Scientist: The target is the enamine deaminase RidA from Pseudomonadota: MKKPIIPEEFKHYFDDWHFSPAIESDGTVYLSGVTAARKDKQISTNPEEQFHDAFYKLGVYLNAAGLTYDDILEMTTFHIDLKKHIDVFSKVKDEYVKKPFPAWSAIGVSEFIPLNALVEMRVVARR

The starting nanobody, numbered sequentially rather than by an antibody scheme, is: QWQLVESGGGLVQAGGSLRLSCTASGFTFSESVMGWYRQTAGNEREWVAAIYPTGSTVYADSVKGRFTISRDNAKNTVYLQMNSLKPEDTAVYYCAASVPLPGPGRSARRYWGQGTPVTVSS

Predicted complex (target, then binder):
Amino acid sequence: MKKPIIPEEFKHYFDDWHFSPAIESDGTVYLSGVTAARKDKQISTNPEEQFHDAFYKLGVYLNAAGLTYDDILEMTTFHIDLKKHIDVFSKVKDEYVKKPFPAWSAIGVSEFIPLNALVEMRVVARR
Amino acid sequence: QWQLVESGGGLVQAGGSLRLSCTASGFTFSESVMGWYRQTAGNEREWVAAIYPTGSTVYADSVKGRFTISRDNAKNTVYLQMNSLKPEDTAVYYCAASVPLPGPGRSARRYWGQGTPVTVSS
Repeated sequence: MKKPIIPEEFKHYFDDWHFSPAIESDGTVYLSGVTAARKDKQISTNPEEQFHDAFYKLGVYLNAAGLTYDDILEMTTFHIDLKKHIDVFSKVKDEYVKKPFPAWSAIGVSEFIPLNALVEMRVVARR
Repeated sequence: QWQLVESGGGLVQAGGSLRLSCTASGFTFSESVMGWYRQTAGNEREWVAAIYPTGSTVYADSVKGRFTISRDNAKNTVYLQMNSLKPEDTAVYYCAASVPLPGPGRSARRYWGQGTPVTVSS
């Protein structure tokens, strides 16, 4: 049976946008896409700062399930201007995601709903 | 700093019961997701059960219906009631805590106890 995981800071996603920040089933946790967007806060236009903000938010989702970055099995990351930003993104990612590394795909996209978003991360983690 | 101390492990015959306890030292226990993991020699730790601050519980399929996780916030203690024990439940059992992230720039941490051994004989 699926269990919604809703960090208090992001309860508006569940209440207003009708999706769960994360869903748990049988010890596997599926995260909705994570950008640097936070309620009532503009996403930083500095890419490195934005990527740190996005990883912080990812940590909040994981922590709400009692998990950490080390529990990530798979990442799919979606990027505006992928080739321009991938080196900075990879450096930031290395600060959070350590060995053994998750499966990872990085894909360029044309736009995101949040203003100024450069990255969205789709993560699957397990207990 | 968190300290987690497990107790209640031991030797039991198959079909028997044990109750594990884990007492936390720390002021954020009531806001933490608490869990139990177990480990056999030569294998990775396996998740067993978790309990959210709200009291909501989740279990590994291998223990559903036999194990019950609970918490007592007044005593900073999480419990694992293990019924209908099988030899394959033999492991070292670890209490784990995940505390809320304090803010940007902090790495998430999971705190571990020292482990309490459980042996289930046939």

All structures and binding outcomes here are computed, not measured.

Binder V58 in CDR2 rests against target E24, and P104 in CDR3 against target Y56. Is V58R/P104R a weaker or stronger partner?

Colleague: Weaker, the prediction says. No reliable pose emerges. Long, charged arginines may suit these compact contacts poorly, but either substitution could be responsible.

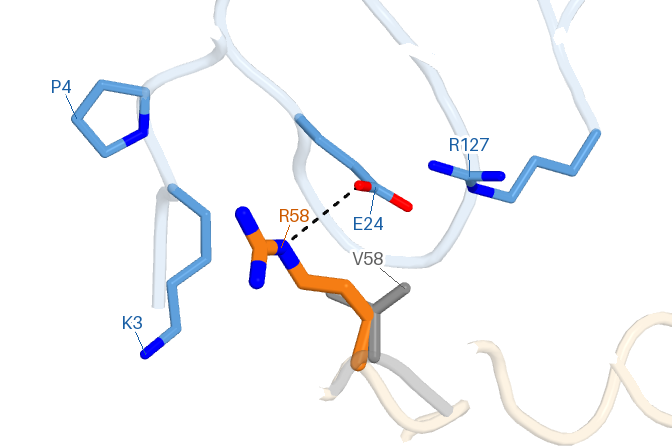
V58R near target K3, E24 and R127, with the old side chain gray, the new one orange and target residues blue. Only one of the repeated predictions is pictured each time, with dashes for its possible hydrogen bonds; the text goes by what most predictions agree on, which may be fewer bonds.

Scientist: Binder S56 in CDR2 hydrogen-bonds to target K3, while R109 in CDR3 grazes target T68. Does S56G/R109I bind more poorly than the start?

Colleague: Yes, predicted binding is weaker, with no dependable pose. Glycine lacks serine's hydroxyl and loosens the backbone, which might matter, though isoleucine's share is unknown.

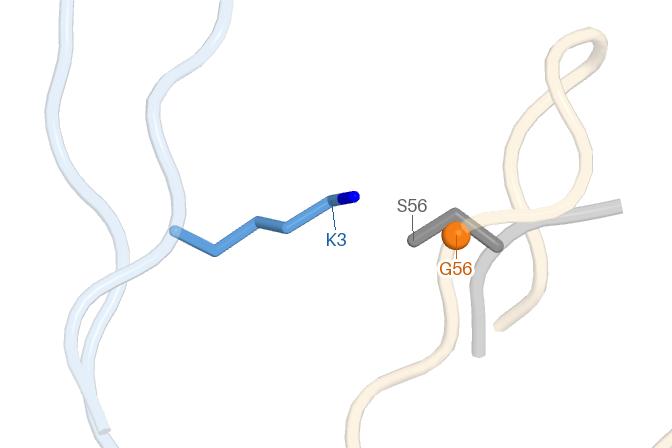
S56G beside target K3.

Scientist: Binder Y52 in CDR2 touches target K3 and A65 and hydrogen-bonds to E24 and R127. Binder G103 in CDR3 brushes target Y56. Does Y52R/G103N reduce affinity?

Colleague: Yes, predicted affinity falls. The placement is uncertain, but arginine near target K3 and R127 could be repelled. G103N may also contribute.

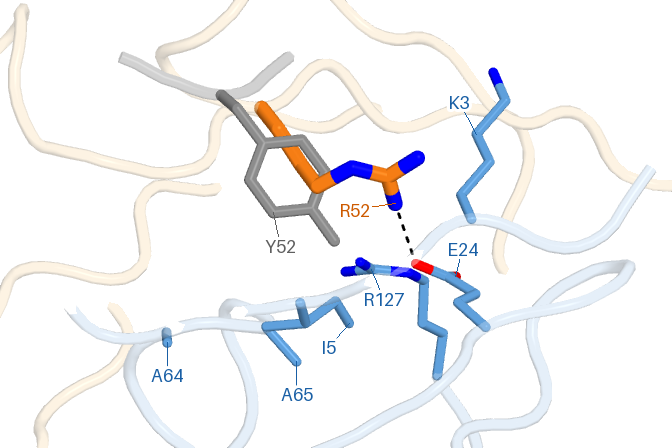
Y52R among target K3, E24, A65 and R127.

Scientist: How does S56E/V58Y look, changing the serine bonded to target K3 and the valine against target E24?

Colleague: Poor; modelled binding deteriorates, and the pose is unresolved. Glutamate could in principle pair with lysine, so its length or tyrosine's bulk may be the obstacle.

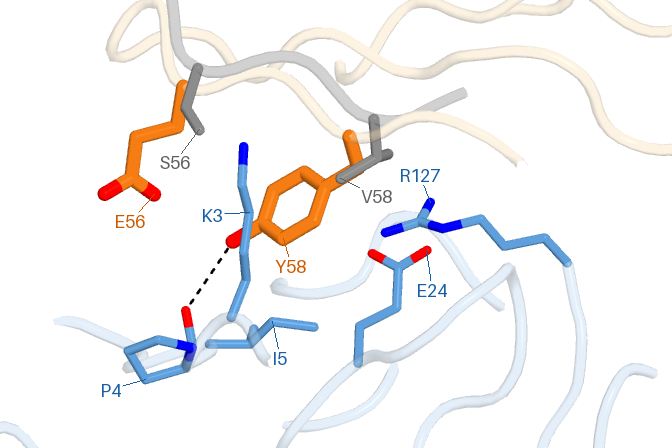
S56E/V58Y near target K3, I5, E24 and R127.

Scientist: Binder R110 in CDR3 forms a salt bridge with target D71. Is R110Y a weaker or stronger partner?

Colleague: Far weaker, by prediction, with no trustworthy pose. Tyrosine has no positive charge to offer the aspartate, which probably explains the loss.

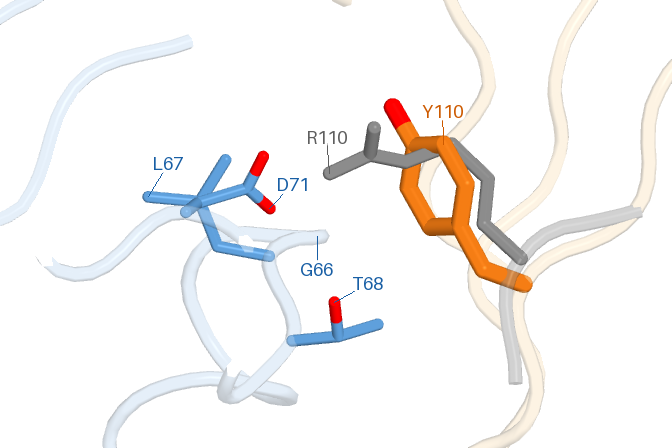
R110Y laid onto the earlier pose, beside target G66, L67, T68 and D71.

Scientist: Binder V58 meets target E24, and S98 in CDR3 hydrogen-bonds to target N63 and touches G66. Is V58Q/S98D a poorer binder than the incumbent?

Colleague: Yes, it is expected to be. Without a firm pose, I can only suggest that aspartate is costly to bury near target G66, or that glutamine replaces valine's packing badly.

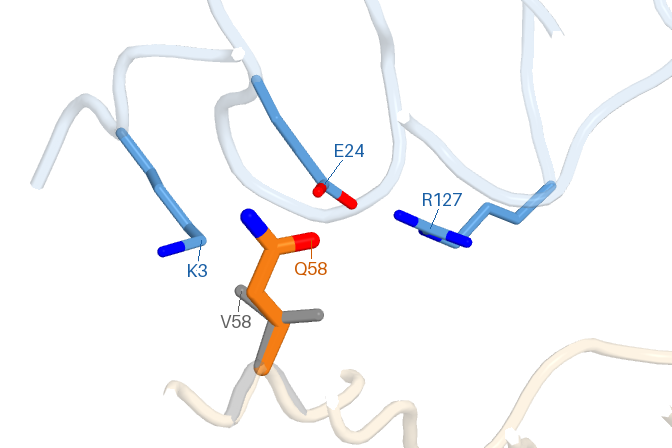
V58Q laid onto the earlier pose, near target K3, E24 and R127.

Scientist: Does P104N, replacing the proline against target Y56, reduce affinity?

Colleague: No, predicted affinity stays about level, so the start remains the incumbent. The asparagine makes no lasting contact, but binder R106 gains a hydrogen bond to target H52, a salt bridge with E95 and packing against Y96. These may offset the lost proline contact.

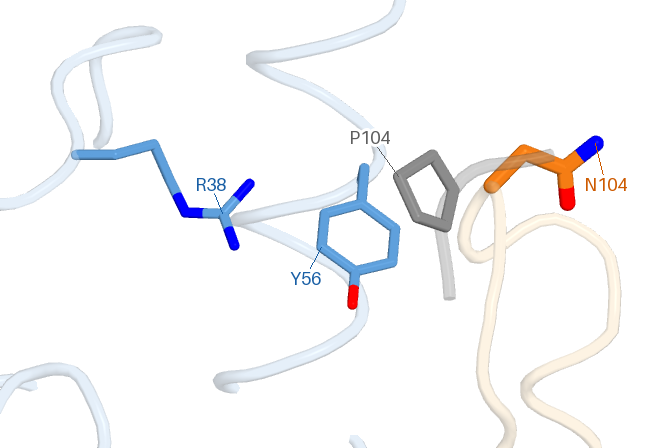
P104N near target R38 and Y56.

Scientist: How does R110L look, putting leucine in place of the arginine paired with target D71?

Colleague: Very poor; computed binding drops sharply, leaving no credible pose. Aromatic and aliphatic replacements both fare badly, suggesting that the charge matters more than bulk.

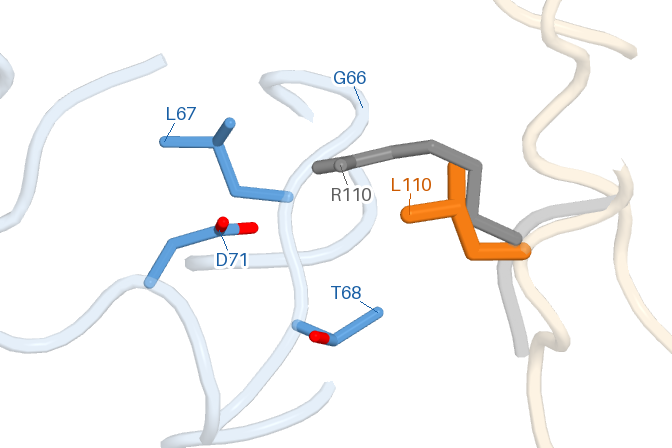
R110L laid onto the earlier pose, beside target G66, L67, T68 and D71.

Scientist: Binder V33 in CDR1 sits against target A65 and G66, at a helix end. Is V33I a weaker or stronger partner?

Colleague: Weaker, it appears from the prediction, and its placement is unclear. Isoleucine adds just one carbon, so there may be little spare room against the target backbone.

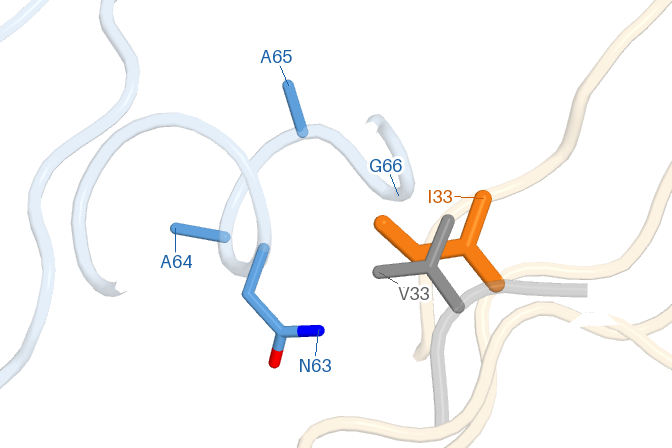
V33I beside target N63, A64, A65 and G66.

Scientist: Binder T54 in CDR2 has no stable contact with the target. Does T54D bind more poorly than the incumbent?

Colleague: No, it is predicted to bind far more strongly and becomes the incumbent. D54 forms a salt bridge with target K3. Binder Y52, S56 and V58 also gain packing against target E24, K3 and D26, respectively, so the charge pair probably helps seat the whole loop.

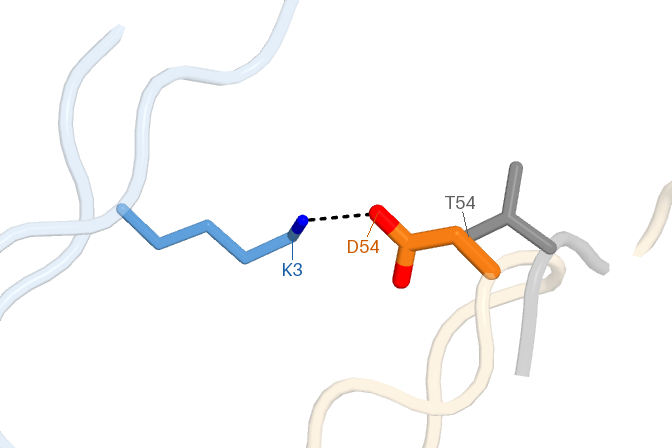
T54D beside target K3.

Scientist: With D54 carried forward, binder Y52 touches target K3, I5, E24 and A65 and hydrogen-bonds to E24 and R127. Binder S56 bonds to target K3. Does Y52D/S56Y reduce affinity?

Colleague: Yes, greatly, in the prediction, and no convincing pose remains. Aspartate probably cannot replace the ring's reach and packing, while tyrosine at 56 might crowd the lysine.

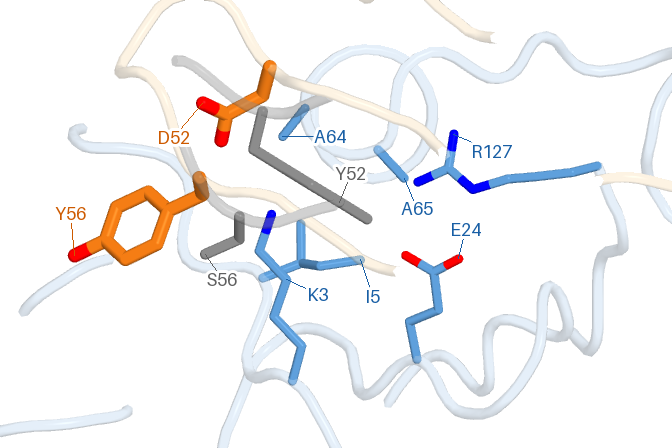
Y52D/S56Y among target K3, I5, E24, A65 and R127.

Scientist: Binder S98 now hydrogen-bonds to the backbone of target G66 and L67, and through its own backbone to target N63. How does S98F look?

Colleague: Poor; predicted binding declines. Phenylalanine lies against target G66, L67 and T68, but the hydrogen bonds disappear and binder P104 leaves target Y56. The added packing apparently fails to repay those losses.

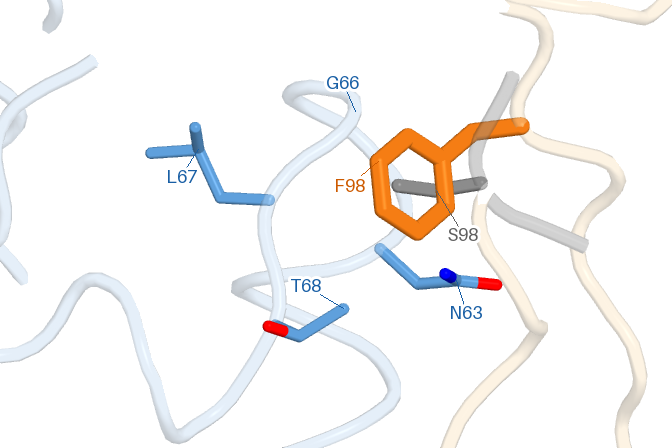
S98F beside target N63, G66, L67 and T68.

Scientist: In CDR3, binder P100 leans on target N63, while P102 has no consistent contact. Is P100G/P102L a weaker or stronger partner?

Colleague: Weaker, as modelled. Neither new residue holds a contact, and binder P104 again loses target Y56. Removing two prolines may relax a loop shape that suits the target helix.

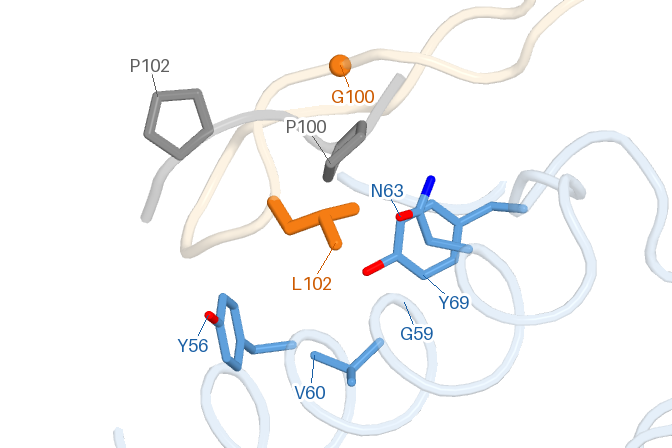
P100G/P102L near target Y56, V60 and N63, with the old binder laid onto the new pose.

Scientist: Y52H changes only the tyrosine spanning target K3, I5, E24, A65 and R127. Would you expect poorer binding than the incumbent's?

Colleague: Yes, that is the prediction. Histidine keeps target K3, I5 and the hydrogen bond to E24, but loses A65 and R127, and binder V58 slips off target E24. The smaller ring seems too short to bridge this patch.

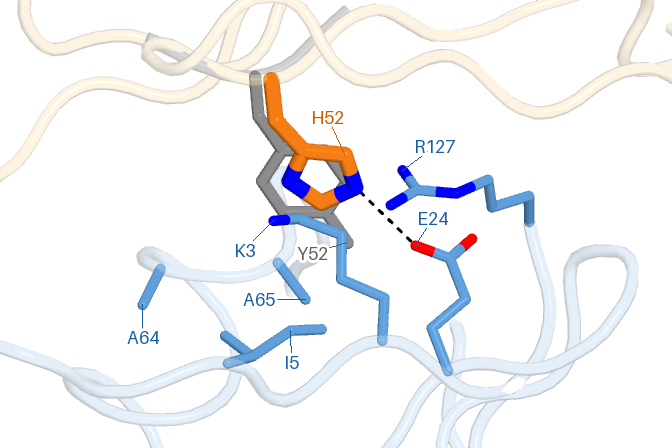
Y52H among target K3, I5, E24, A65 and R127.

Scientist: Binder S56 touches and hydrogen-bonds to target K3, and A108 in CDR3 only skims target N63, L67, T68 and Y69. Does S56D/A108P reduce affinity?

Colleague: No, it raises predicted affinity, and both substitutions join the incumbent. D56 adds a salt bridge to target K3, while P108 nestles against target G59, N63, T68 and Y69. Binder L101 gains target V60 and N63, and binder R110 bonds to the backbone of target G66, although binder A50 loses target R127. Charge pairing, a stiffer and better-packed CDR3, or both could explain the gain.

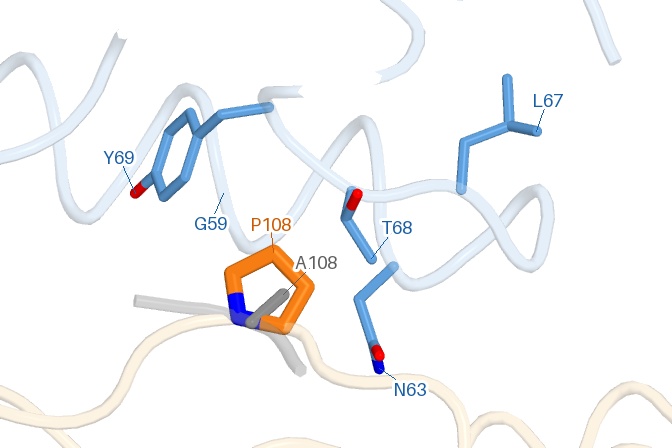
A108P beside target G59, N63, L67, T68 and Y69.

Scientist: How does V33L/P108Q look, replacing the valine on target A65 and G66 and the proline on target G59, N63, T68 and Y69?

Colleague: Very poor; modelled binding deteriorates steeply. Leucine retains valine's partners, but glutamine keeps only target T68. Binder Y52 also loses target A65, and binder L101 loses target V60. Lost proline packing and crowding by leucine are both plausible causes.

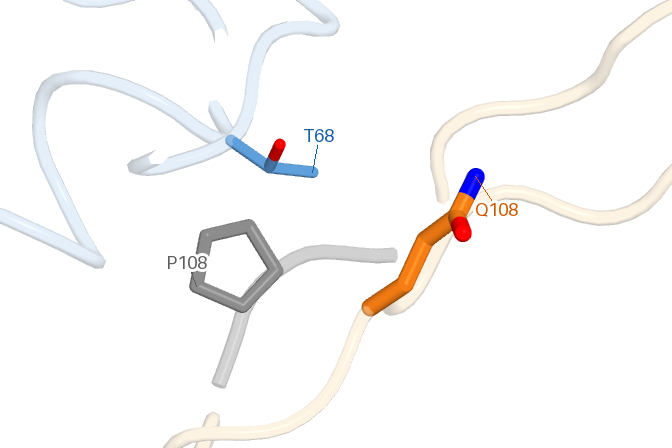
P108Q beside target T68, with the old binder laid onto the new pose.

Scientist: Binder D54 pairs with target K3, and V58 lies against target E24 and D26. Is the D54Q/V58Y mutant a weaker or stronger partner?

Colleague: Much weaker, by prediction, with no settled pose. Neutral glutamine cannot keep the salt bridge, and tyrosine may be too large, but their effects cannot be separated.

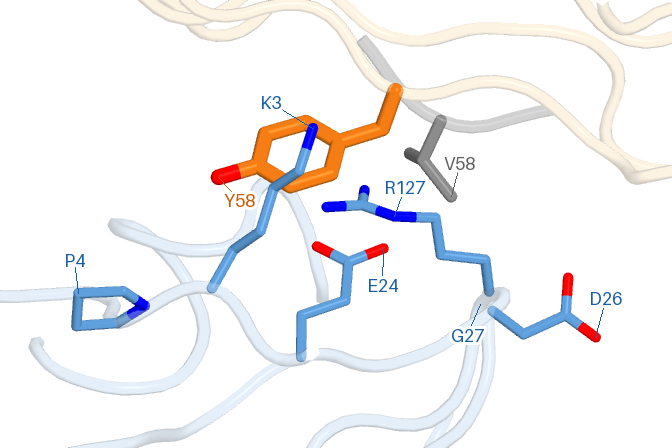
V58Y near target K3, E24, D26 and R127.

Scientist: Which design comes out best overall?

Colleague: The T54D/S56D/A108P mutant, with a confidently modelled interface and far better predicted binding than the start: QWQLVESGGGLVQAGGSLRLSCTASGFTFSESVMGWYRQTAGNEREWVAAIYPDGDTVYADSVKGRFTISRDNAKNTVYLQMNSLKPEDTAVYYCAASVPLPGPGRSPRRYWGQGTPVTVSS

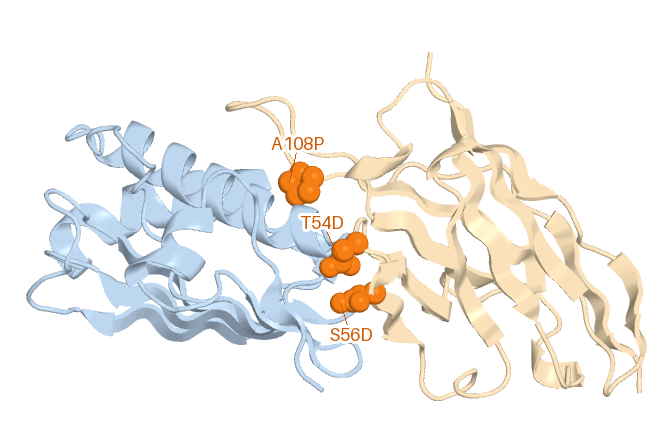
The final complex, with the target pale blue, the binder pale orange and the T54D/S56D/A108P side chains as orange spheres.

Scientist: What does this target want from a binder?

Colleague: The predictions favor negative charge beside target K3, most clearly aspartate at binder 54, and arginine at binder 110 opposite target D71. They favor tyrosine at binder 52 to reach target E24 and R127, with compact V33 and small, polar S98 on the binder facing target G66. Binder D56 and P108 are favored as a pair, one meeting the lysine and the other the target's helical surface. In the framework, W47 rests on target G27 and R127, and binder K64 pairs with target D26, though neither is varied here.

They argue against replacing binder R110 with a neutral residue, shrinking Y52, or enlarging V33 or S98. Keeping binder V58 and the prolines at 100 and 102 also looks prudent, although that evidence comes only from double mutants.